An antibody Fv against the helices of a TrkA family protein

The starting design is an antibody Fv that rests against a helical surface of a TrkA family protein from Eubacteriales. All structures and binding effects described here are computed, and none has been measured. Residues are numbered sequentially along each chain, not by an antibody convention.

Target: MKIGIAGGREEADYLIGLLMKDKHRLIVINDDRTYCEHLAAEYDKISVVYGNPGSEEVLSDAGIRGADVMIALSGKDADNLEICQMAKQMFSVRKTVCMVKNPGNVEIFKELGIDQVISPVHILAQYLTQSS

Starting design: VH: DVQLQESGPSLVKPSQTLSLTCSVTGDSITKRAWSWIRKFPGNRLEYMGFVVSEEIQYYNPSLKSRISITRDTSKNQYYLDLNSVTTEDTATYYCANYALEYWGQGTLVTVSA VL: DIVLTQSPATLSVTPGNSVSLSCRASQSVGNSLHWYQQKSHESPRLLIKYATTLESGIPSRFSGSGSGTDFTLSINSVETEDFGMYFCQQSLVIIVTFGGGTKLEIK

The predicted pose of the binder on its target:
């Protein structure tokens, strides 16, 4: 698959490591120059783009058009919504996945057209309510 | 059983700010995104924008920076402010949820000197 | 911007006859096209969602078809309560747009 990964740090790093075990085309867009340099040094078969993933110009330069998935991992729910909306509406990305900090945004962001919305807080709550 | 009701002035003078309130009953406004729509004379509908939270709002570019949509979760209300109105802003204004399943009854606002 | 063009602007019909209303999008919207009815002095009412899905409580004489750019709302055996305005609306872009409407009136 052709997969865009927008924003994040530790989350992005773990996810990239897992996805590199399969034959995917990874395009990583991040606004942290030092992190982008780290990724470029660590992985020689991924595309790393330094820039704001909420920028139309950055997404265009990254070659995200027609990607199978865009995964938005920034620390701000509003930014992740914008990244996913732009990816789908302007760049014809097939599936959008969004991490949200506020679990109240899970259902709302789905209504706004994000294909999968993931709340770490919601997942933690599900784990804690499982019976032993 | 979500119900919406618009309230505000029916007459506004040109250059003033049009301010409307939507009162929501039957559910918390924090569970949905909420919209304003207007219908001009001649039956043209225009989607004005929506609010999700204090950090997340989207507005129709045709309204540029004249529009603000906000909410007050303690009153279970959300609001429309439209600045610098002209007679061309005369319309029936509706509040609705983002999916446009639940609508208020509408309120006619006339902009006239 | 996604422009929705509805035709005809006015459609006169005798109750009991069937009609079809057209909505054409300036670009593909997939199935993200919805139909609304608005009677005089009432708020719009959702009839059809996602091109073909009848909303709960809407009579089965209403049906929707089409995908991409060309969409049709059909009313089989029009009743007197069906007269009013009909709008299409796209939801592909989060700032949604409406068609110009079709007025259905008694012949």
């Amino acid at each position: 698959m052709k997969i865009g990964i927008a924003g994040g740090r530790e989350e992005a790093d773990y996810l990239i490591g897992l996805l590199m075990k399969d034959k995917h085309r990874l395009i990583v867009i991040n606004d942290d120059r030092t992190y982008c340099e780290h990724l470029a040094a660590e992985y020689d078969k991924i595309s790393v783009v330094y820039g704001n993933p909420g920028s139309e110009e950055v997404l265009s330069d990254a070659g995200i058009r027609g990607a199978d998935v865009m995964i938005a991992l920034s620390g701000k729910d509003a930014d992740n919504l914008e990244i996913c909306q732009m990816a789908k509406q302007m760049f014809s990305v097939r599936k959008t996945v969004c991490m949200v900090k506020n679990p109240g945004n899970v259902e709302i962001f789905k209504e706004l057209g994000i294909d999968q919305v993931i709340s770490p807080v919601h997942i933690l709550a599900q784990y804690l309510t499982q019976s032993s | 059983d979500v119900q919406l009701q618009e309230s505000g002035p029916s007459l506004v003078k040109p250059s003033q700010t049009l301010s409307l309130t939507c009162s929501v009953t039957g559910d918390s406004i924090t569970k949905r995104a909420w919209s304003w729509i207007r219908k001009f004379p001649g039956n043209r509908l225009e989607y004005m924008g929506f609010v999700v939270s204090e950090e997340i709002q989207y507005y129709n570019p045709s309204l540029k920076s004249r529009i603000s949509i906000t909410r007050d979760t303690s009153k279970n209300q959300y609001y429309l402010d439209l600045n610098s109105v002209t007679t061309e802003d005369t319309a029936t204004y509706y509040c609705a949820n983002y999916a446009l399943e639940y609508w208020g009854q509408g309120t006619l606002v006339t902009v006239s000197a | 911007d996604i422009v929705l063009t509805q035709s005809p602007a006015t459609l006169s019909v005798t109750p009991g006859n069937s009609v079809s209303l057209s909505c054409r999008a300036s670009q593909s919207v997939g199935n993200s096209l919805h139909w609304y009815q608005q009677k005089s002095h009432e708020s719009p009412r959702l009839l059809i969602k996602y091109a073909t899905t009848l909303e709960s409580g809407i009579p089965s004489r209403f049906s929707g078809s089409g995908s991409g750019t060309d969409f049709t709302l059909s009313i089989n055996s029009v009743e007197t309560e069906d007269f009013g305005m009909y709008f299409c609306q796209q939801s592909l872009v989060i700032i949604v747009t409406f068609g110009g409407g079709t007025k259905l009136e008694i012949k």

Heavy-chain CDR-H2 covers a largely nonpolar patch of the target, with Phe50 on Leu112, Val52 on Ile108, Ile56 on Ala78 and Phe109, and Tyr58 on Leu81. In CDR-H3, heavy-chain Tyr98 lies against target Glu111 and Leu112, and Ala99 against Glu111. In CDR-L3, light-chain Val93 and Ile94 meet target Gln89 and Gln85 respectively, and the backbone of Leu92 hydrogen-bonds to Gln89. Each step alters the working design, the best one found so far, and is compared with it.

Step 1 changes heavy-chain Phe50 to Leu, and the binder shows a predicted gain in affinity. The ring packed against target Leu112, whereas the smaller leucine only grazes it, and the backbone hydrogen bond from light-chain Leu92 to target Gln89 disappears. These lost contacts do not explain the improvement. Leu50 enters the working design.

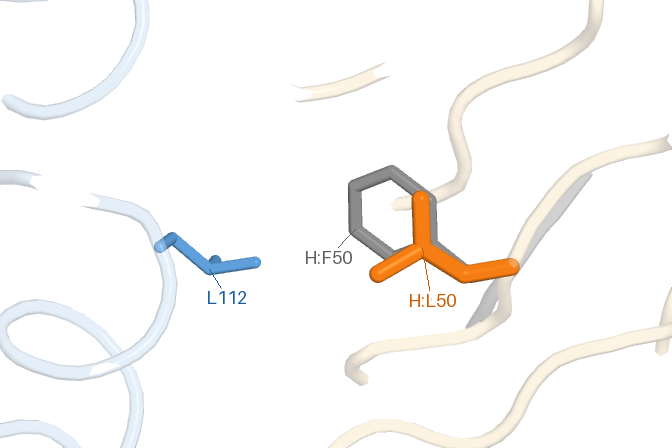
Heavy-chain Phe50 to Leu beside target Leu112, with the old side chain in gray, the new one in orange and the target in blue. Dashes in these pictures mark polar contacts in a single prediction; the description keeps to bonds found in a majority of the models.

Step 2 changes heavy-chain Asn97 to Ser, Tyr98 to His and Ala99 to Asn, and the computed verdict is strongly unfavorable. Tyr98 had covered target Glu111 and Leu112, while its two neighbors in CDR-H3 brushed Glu111. The variant cannot be placed reliably on the target, so its new contacts are unknown and no single substitution can be blamed. None is kept.

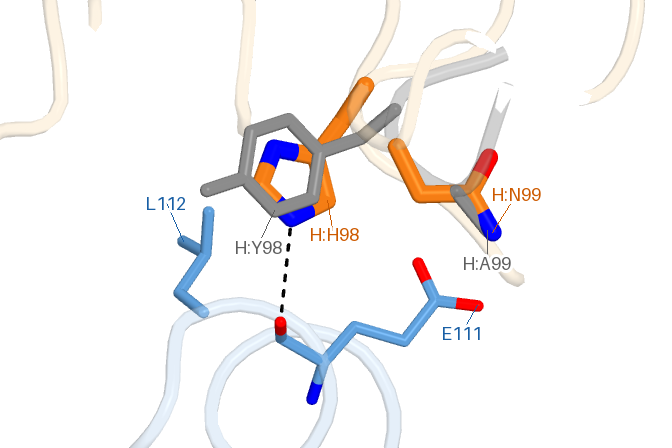
Heavy-chain Tyr98 to His and Ala99 to Asn, with target Glu111 and Leu112.

Given light-chain Ile94 to Phe, the variant of step 3 is expected to fall far short of the working design. The isoleucine packed against target Gln85, but with phenylalanine no dependable binding arrangement emerges. The larger, rigid ring may be hard to accommodate among its present CDR-L3 neighbors. Ile94 stays.

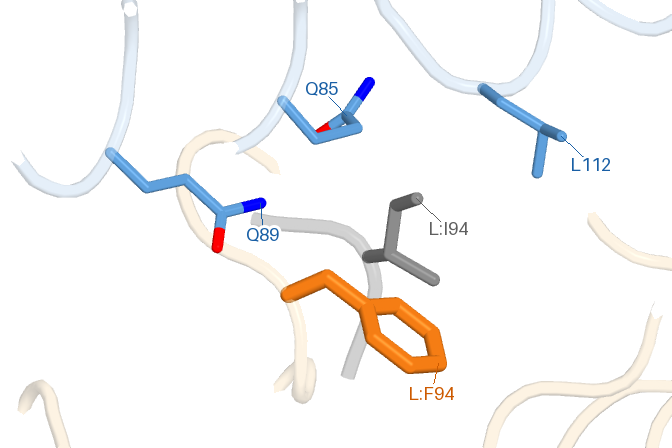
Light-chain Ile94 to Phe, laid onto the earlier design's pose, with target Gln85, Gln89 and Leu112.

In step 4, with heavy-chain Asn97 to Tyr and Tyr98 to Trp, the modelled hold on the target is much weaker. Both side chains grow, one at the edge of target Glu111 and the other over Glu111 and Leu112. Crowding is a possible cause, but the predicted complex is too uncertain to show it. The pair is discarded.

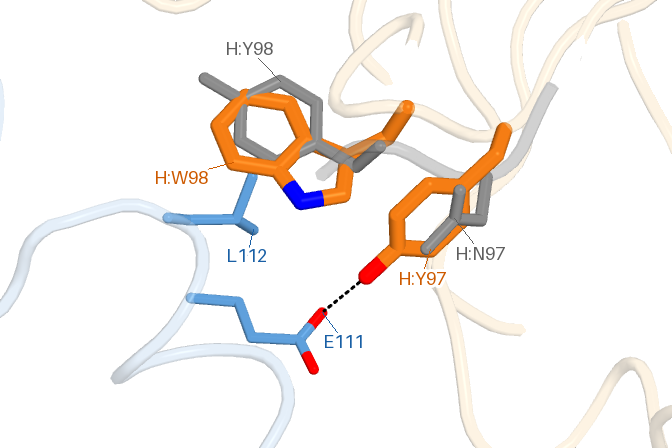
Heavy-chain Tyr98 to Trp and Asn97 to Tyr, with target Glu111 and Leu112.

Step 5 combines heavy-chain Tyr98 to Leu with light-chain Ile94 to Val, and the variant is predicted to bind far more weakly. The first substitution removes the ring from target Glu111 and Leu112, and the second shortens the side chain at target Gln85. Trimming both may leave too little surface in contact, though the variant has no trustworthy orientation in which to check. Neither is retained.

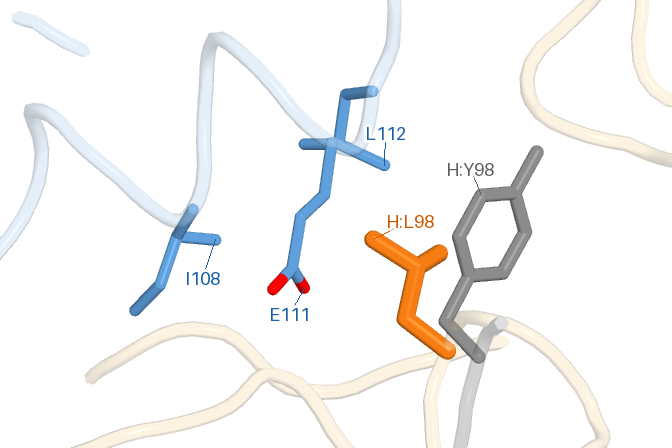
Heavy-chain Tyr98 to Leu, with target Ile108, Glu111 and Leu112.

With heavy-chain Tyr58 to Thr and Asn97 to Glu, step 6 shows a large predicted loss of affinity. In the working design, Tyr58 packs on target Leu81 and hydrogen-bonds to Glu82, a reach that threonine is unlikely to match. Glu97 would also bring a negative charge near target Glu111. Either could contribute, but the binder's position is unresolved, and both are dropped.

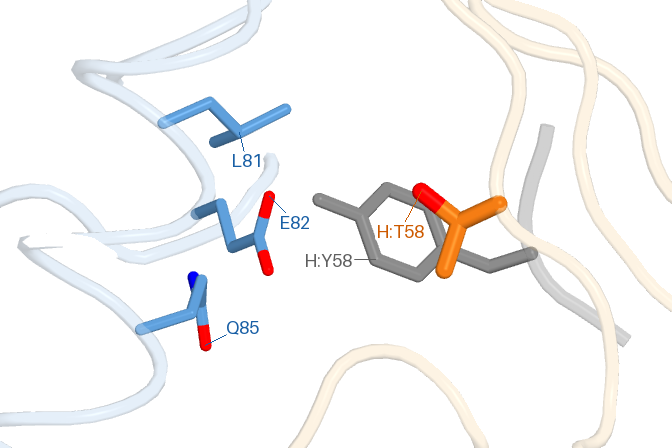
Heavy-chain Tyr58 to Thr, with target Leu81, Glu82 and Gln85.

Step 7 pairs light-chain Val93 to Ser with Ile94 to Phe, and the computed result is favorable. Where Ile94 packed only on target Gln85, Phe94 spans Leu81, Gln85 and Leu112, setting its ring against nonpolar side chains from two helices. Ser93 merely skims Gln85 and Gln89, and light-chain Leu92 takes over the valine's packing on Gln89. Heavy-chain Ala33 also gains a backbone hydrogen bond to target Glu111.

The same phenylalanine fared badly in step 3, so Ser93 makes the difference between those two variants. Perhaps replacing the branched valine lets the loop settle around the ring, although the serine's value on its own is untested. Both substitutions are carried forward.

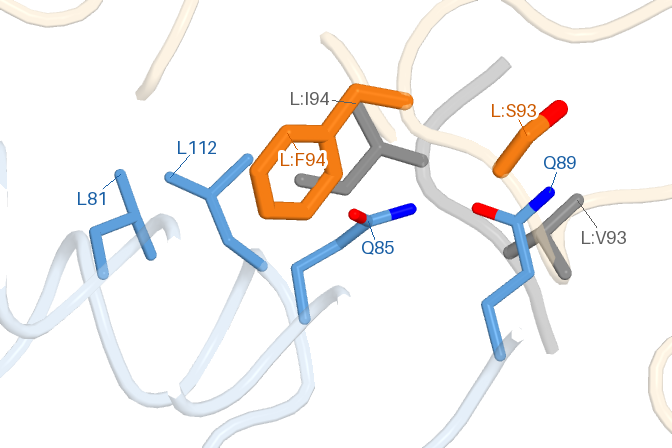
Light-chain Ile94 to Phe and Val93 to Ser, with target Leu81, Gln85, Gln89 and Leu112.

Given heavy-chain Ser53 to Asp, the variant of step 8 is expected roughly to equal the working design. The serine had no persistent contact, and the aspartate just reaches target Asn105, while neighboring heavy-chain Val52 shifts from target Leu112 to Ile108. A charge at this margin probably stays in water and contributes little. Ser53 remains.

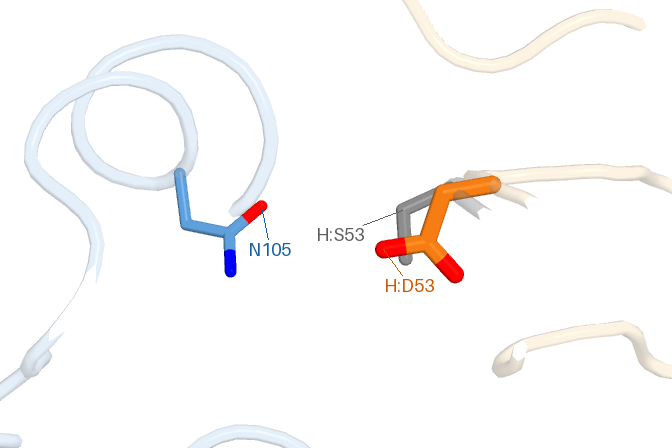
Heavy-chain Ser53 to Asp, with target Asn105.

In step 9, light-chain Ser32 to Tyr leaves the modelled hold essentially unchanged. The longer side chain extends from CDR-L1 to hydrogen-bond with target Lys88, where serine made no steady contact. Such a bond may do little more than replace the lysine's bonds to water. The substitution is not adopted.

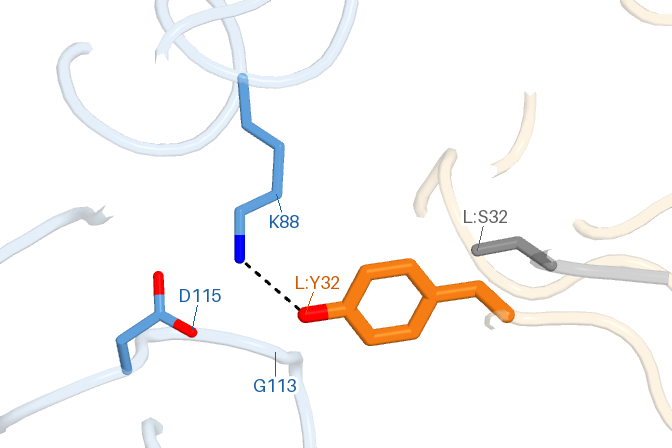
Light-chain Ser32 to Tyr, with target Lys88, Gly113 and Asp115.

Step 10 changes heavy-chain Ala99 to Leu, and the two designs are predicted to bind about equally. Leucine packs against target Glu111, which alanine only brushed. It offers the carboxylate no polar partner, which may be why the added contact brings no advantage. Ala99 stays.

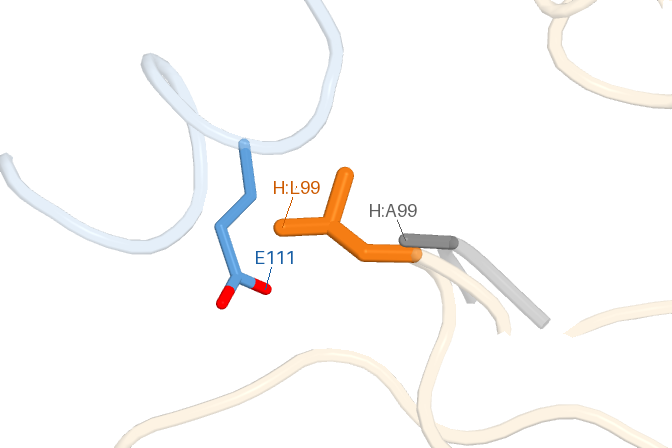
Heavy-chain Ala99 to Leu, with target Glu111.

With heavy-chain Arg32 to Asn, step 11 shows no clear change in predicted affinity. The CDR-H1 arginine lay against target Glu111, whereas asparagine makes only glancing contact with Ile108 and Glu111, and the backbone bond from heavy-chain Ala33 is lost. Meanwhile heavy-chain Tyr58 gains packing on target Glu82, and light-chain Ser32 hydrogen-bonds to Gln89. The gains and losses may cancel, and the working design keeps Arg32.

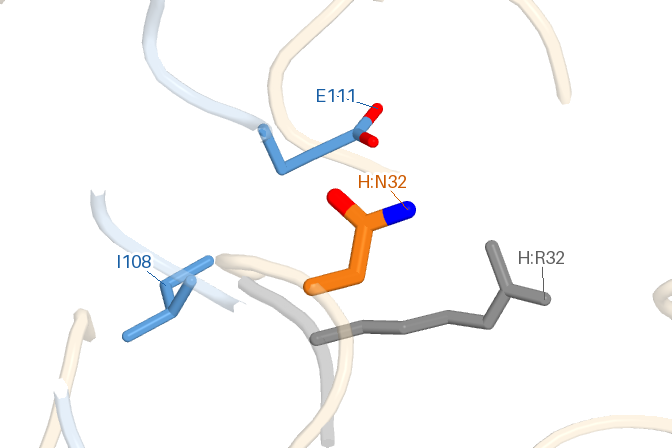
Heavy-chain Arg32 to Asn, with target Ile108 and Glu111.

Step 12 combines heavy-chain Tyr58 to Met with light-chain Ser93 to Asn, and the computed call is unfavorable. Methionine preserves the packing on target Leu81, while Asn93 keeps a light touch on Gln85 but loses Gln89. Heavy-chain Arg32 gains a salt bridge with target Glu111 and Val52 gains packing on Ile108, but Ala33 loses its backbone bond to Glu111. A new salt bridge thus does not guarantee a better prediction. The loss cannot be assigned to either substitution, and both are set aside.

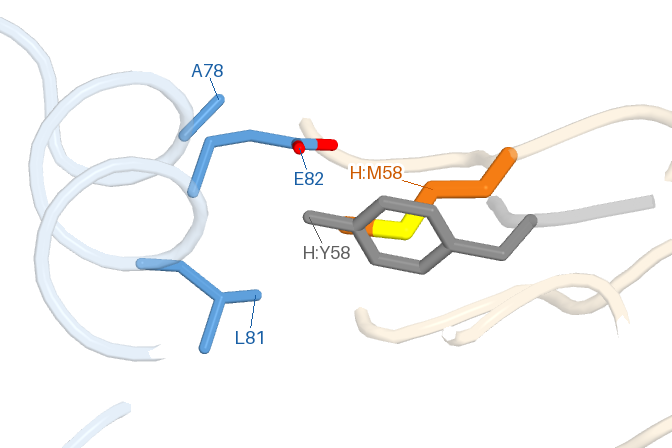
Heavy-chain Tyr58 to Met, with target Ala78, Leu81 and Glu82.

Given heavy-chain Lys31 to Ser, the variant of step 13 is expected to fall short of the working design. Both residues only graze target Ile108, and heavy-chain Tyr58 even gains packing on Glu82, so the contacts do not account for the decline. Lys31 is retained.

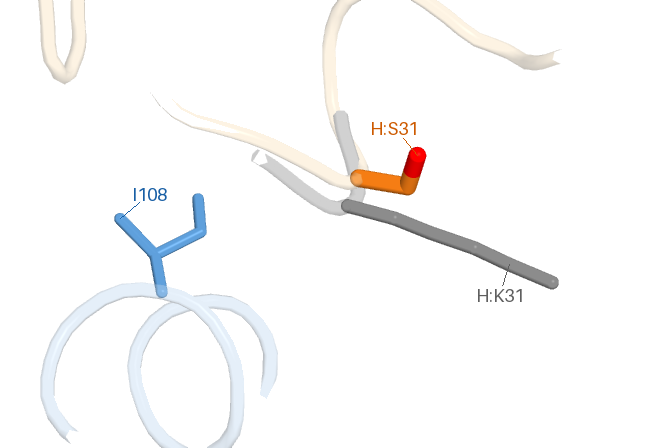
Heavy-chain Lys31 to Ser, with target Ile108.

In step 14, with heavy-chain Leu50 to Phe, light-chain Ser32 to Tyr and light-chain Val96 to Leu, the modelled hold is stronger. The restored Phe50 packs on target Leu112, and Tyr32 both packs against and hydrogen-bonds to target Lys88. Leu96, like the valine before it, has no lasting contact with the target. Heavy-chain Val52 moves from Leu112 to Ile108, and Tyr58 loosens from Leu81.

Tyr32 alone was neutral, and leucine was preferred at position 50 in step 1. The benefit therefore belongs to the combination, and the better residue at 50 may depend on its surroundings. All three substitutions join the working design.

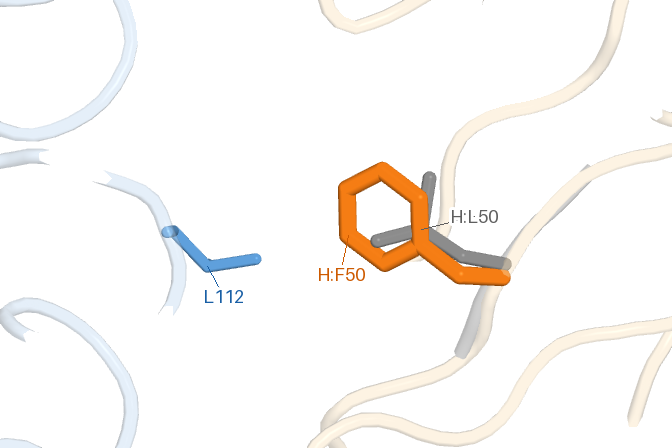
Heavy-chain Leu50 to Phe, with target Leu112.

Step 15 changes heavy-chain Phe50 to Ala and light-chain Ser93 to Tyr, and the variant is predicted to bind much more weakly. Alanine removes the ring that met target Leu112, while tyrosine adds bulk where serine skimmed Gln85 and Gln89. A cavity at one site and crowding at the other are both plausible, but no credible complex is obtained to distinguish them. Neither substitution is kept.

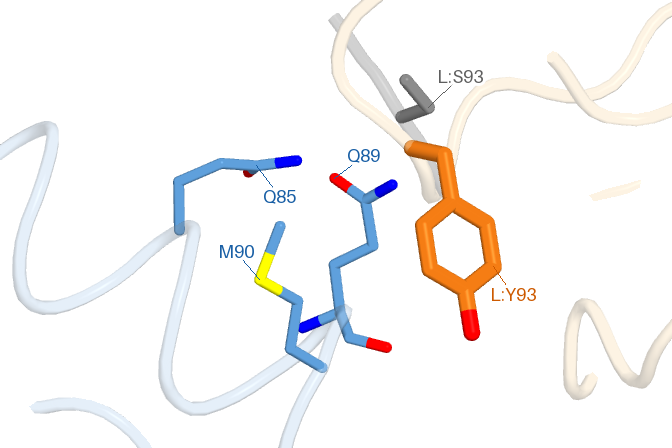
Light-chain Ser93 to Tyr, laid onto the earlier design's pose, with target Gln85, Gln89 and Met90.

With heavy-chain Ala99 to Ser, step 16 shows a predicted gain in affinity. The added hydroxyl turns a marginal contact with target Glu111 into a hydrogen bond. Since leucine here was neutral in an earlier working design, the glutamate appears to reward a well-placed donor more than extra nonpolar surface. Ser99 is carried forward.

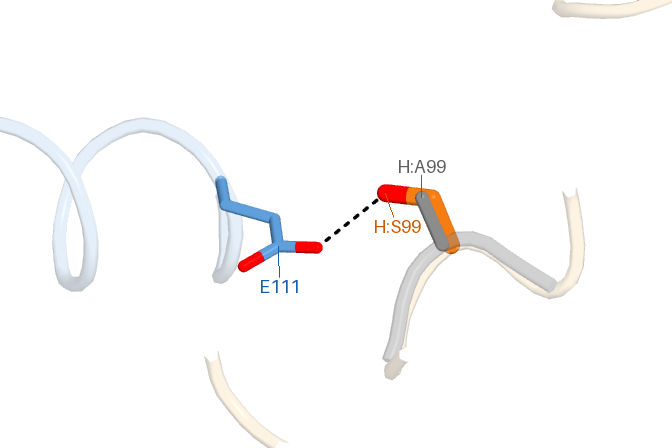
Heavy-chain Ala99 to Ser, with target Glu111.

Step 17 combines heavy-chain Tyr58 to Trp, heavy-chain Tyr98 to His and light-chain Tyr32 to Arg, and the computed outcome is unfavorable. Trp58 gives up the tyrosine's faint contacts with target Leu81 and Glu82, while His98 still packs on Glu111 and Leu112. Arg32 forms a salt bridge with target Asp115 but brings its positive charge close to Lys88, where tyrosine had packed.

Heavy-chain Ala33 gains packing on target Leu112 and light-chain Ile95 on Gln85. However, heavy-chain Ser99 loses its bond to Glu111, and light-chain Leu92 loses its backbone bond to Gln85 and its packing on Gln89. Repulsion and lost hydrogen bonds may outweigh the gains, though no substitution is isolated. All three are discarded.

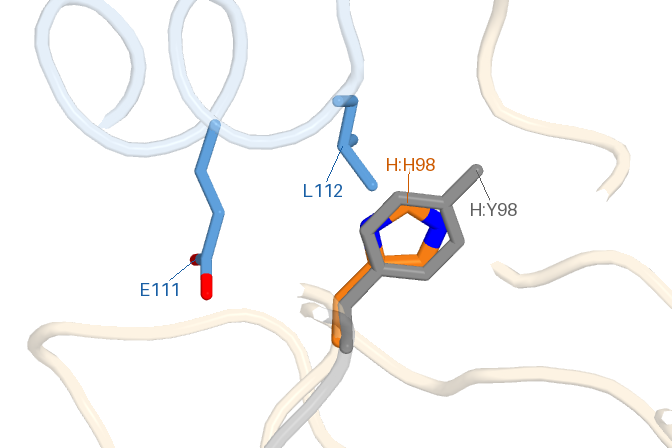
Heavy-chain Tyr98 to His, with target Glu111 and Leu112.

The best design overall is that of step 16, which has a confidently modelled interface and is predicted to bind far better than the start. It carries heavy-chain Ser99 and light-chain Tyr32, Ser93, Phe94 and Leu96, with heavy-chain position 50 back at phenylalanine.

Final design: VH: DVQLQESGPSLVKPSQTLSLTCSVTGDSITKRAWSWIRKFPGNRLEYMGFVVSEEIQYYNPSLKSRISITRDTSKNQYYLDLNSVTTEDTATYYCANYSLEYWGQGTLVTVSA VL: DIVLTQSPATLSVTPGNSVSLSCRASQSVGNYLHWYQQKSHESPRLLIKYATTLESGIPSRFSGSGSGTDFTLSINSVETEDFGMYFCQQSLSFILTFGGGTKLEIK

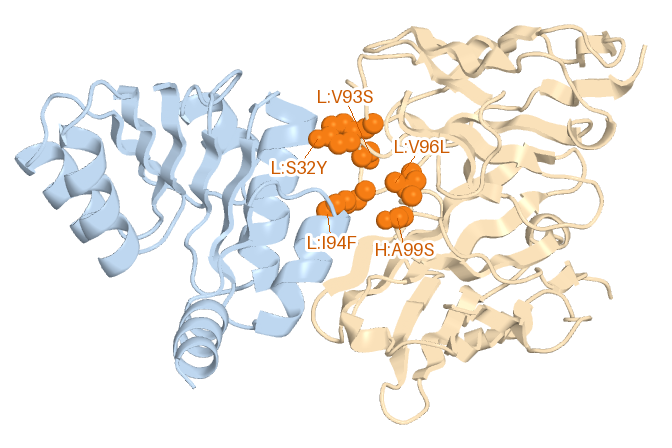
The whole final complex, with the target in pale blue, the binder in pale orange and the side chains that differ from the start as orange spheres.

The predictions favor a binder that covers the target's nonpolar patch with aromatic and aliphatic side chains. Heavy-chain Phe50 and Tyr98 and light-chain Phe94 converge on target Leu112, with Phe94 also reaching Leu81 and Gln85, while heavy-chain Val52 and Ile56 cover Ile108, Ala78 and Phe109. Position 50 accepts leucine or phenylalanine according to context, and the ring at light-chain 94 is favored only alongside a small serine at 93.

At the polar rim, the predictions favor hydrogen-bond donors around target Glu111, supplied by heavy-chain Ser99, Asn97 and the backbone of Ala33. Light-chain Leu92 bonds through its backbone to target Gln85 and packs on Lys88 and Gln89, with light-chain Tyr32 also resting on Lys88. The predictions argue against shortening heavy-chain Lys31 to serine. They also suggest caution in replacing heavy-chain Tyr58, Asn97 or Tyr98, enlarging light-chain Ser93, or placing like charges beside target Lys88 or Glu111, although those changes were tried only in combinations.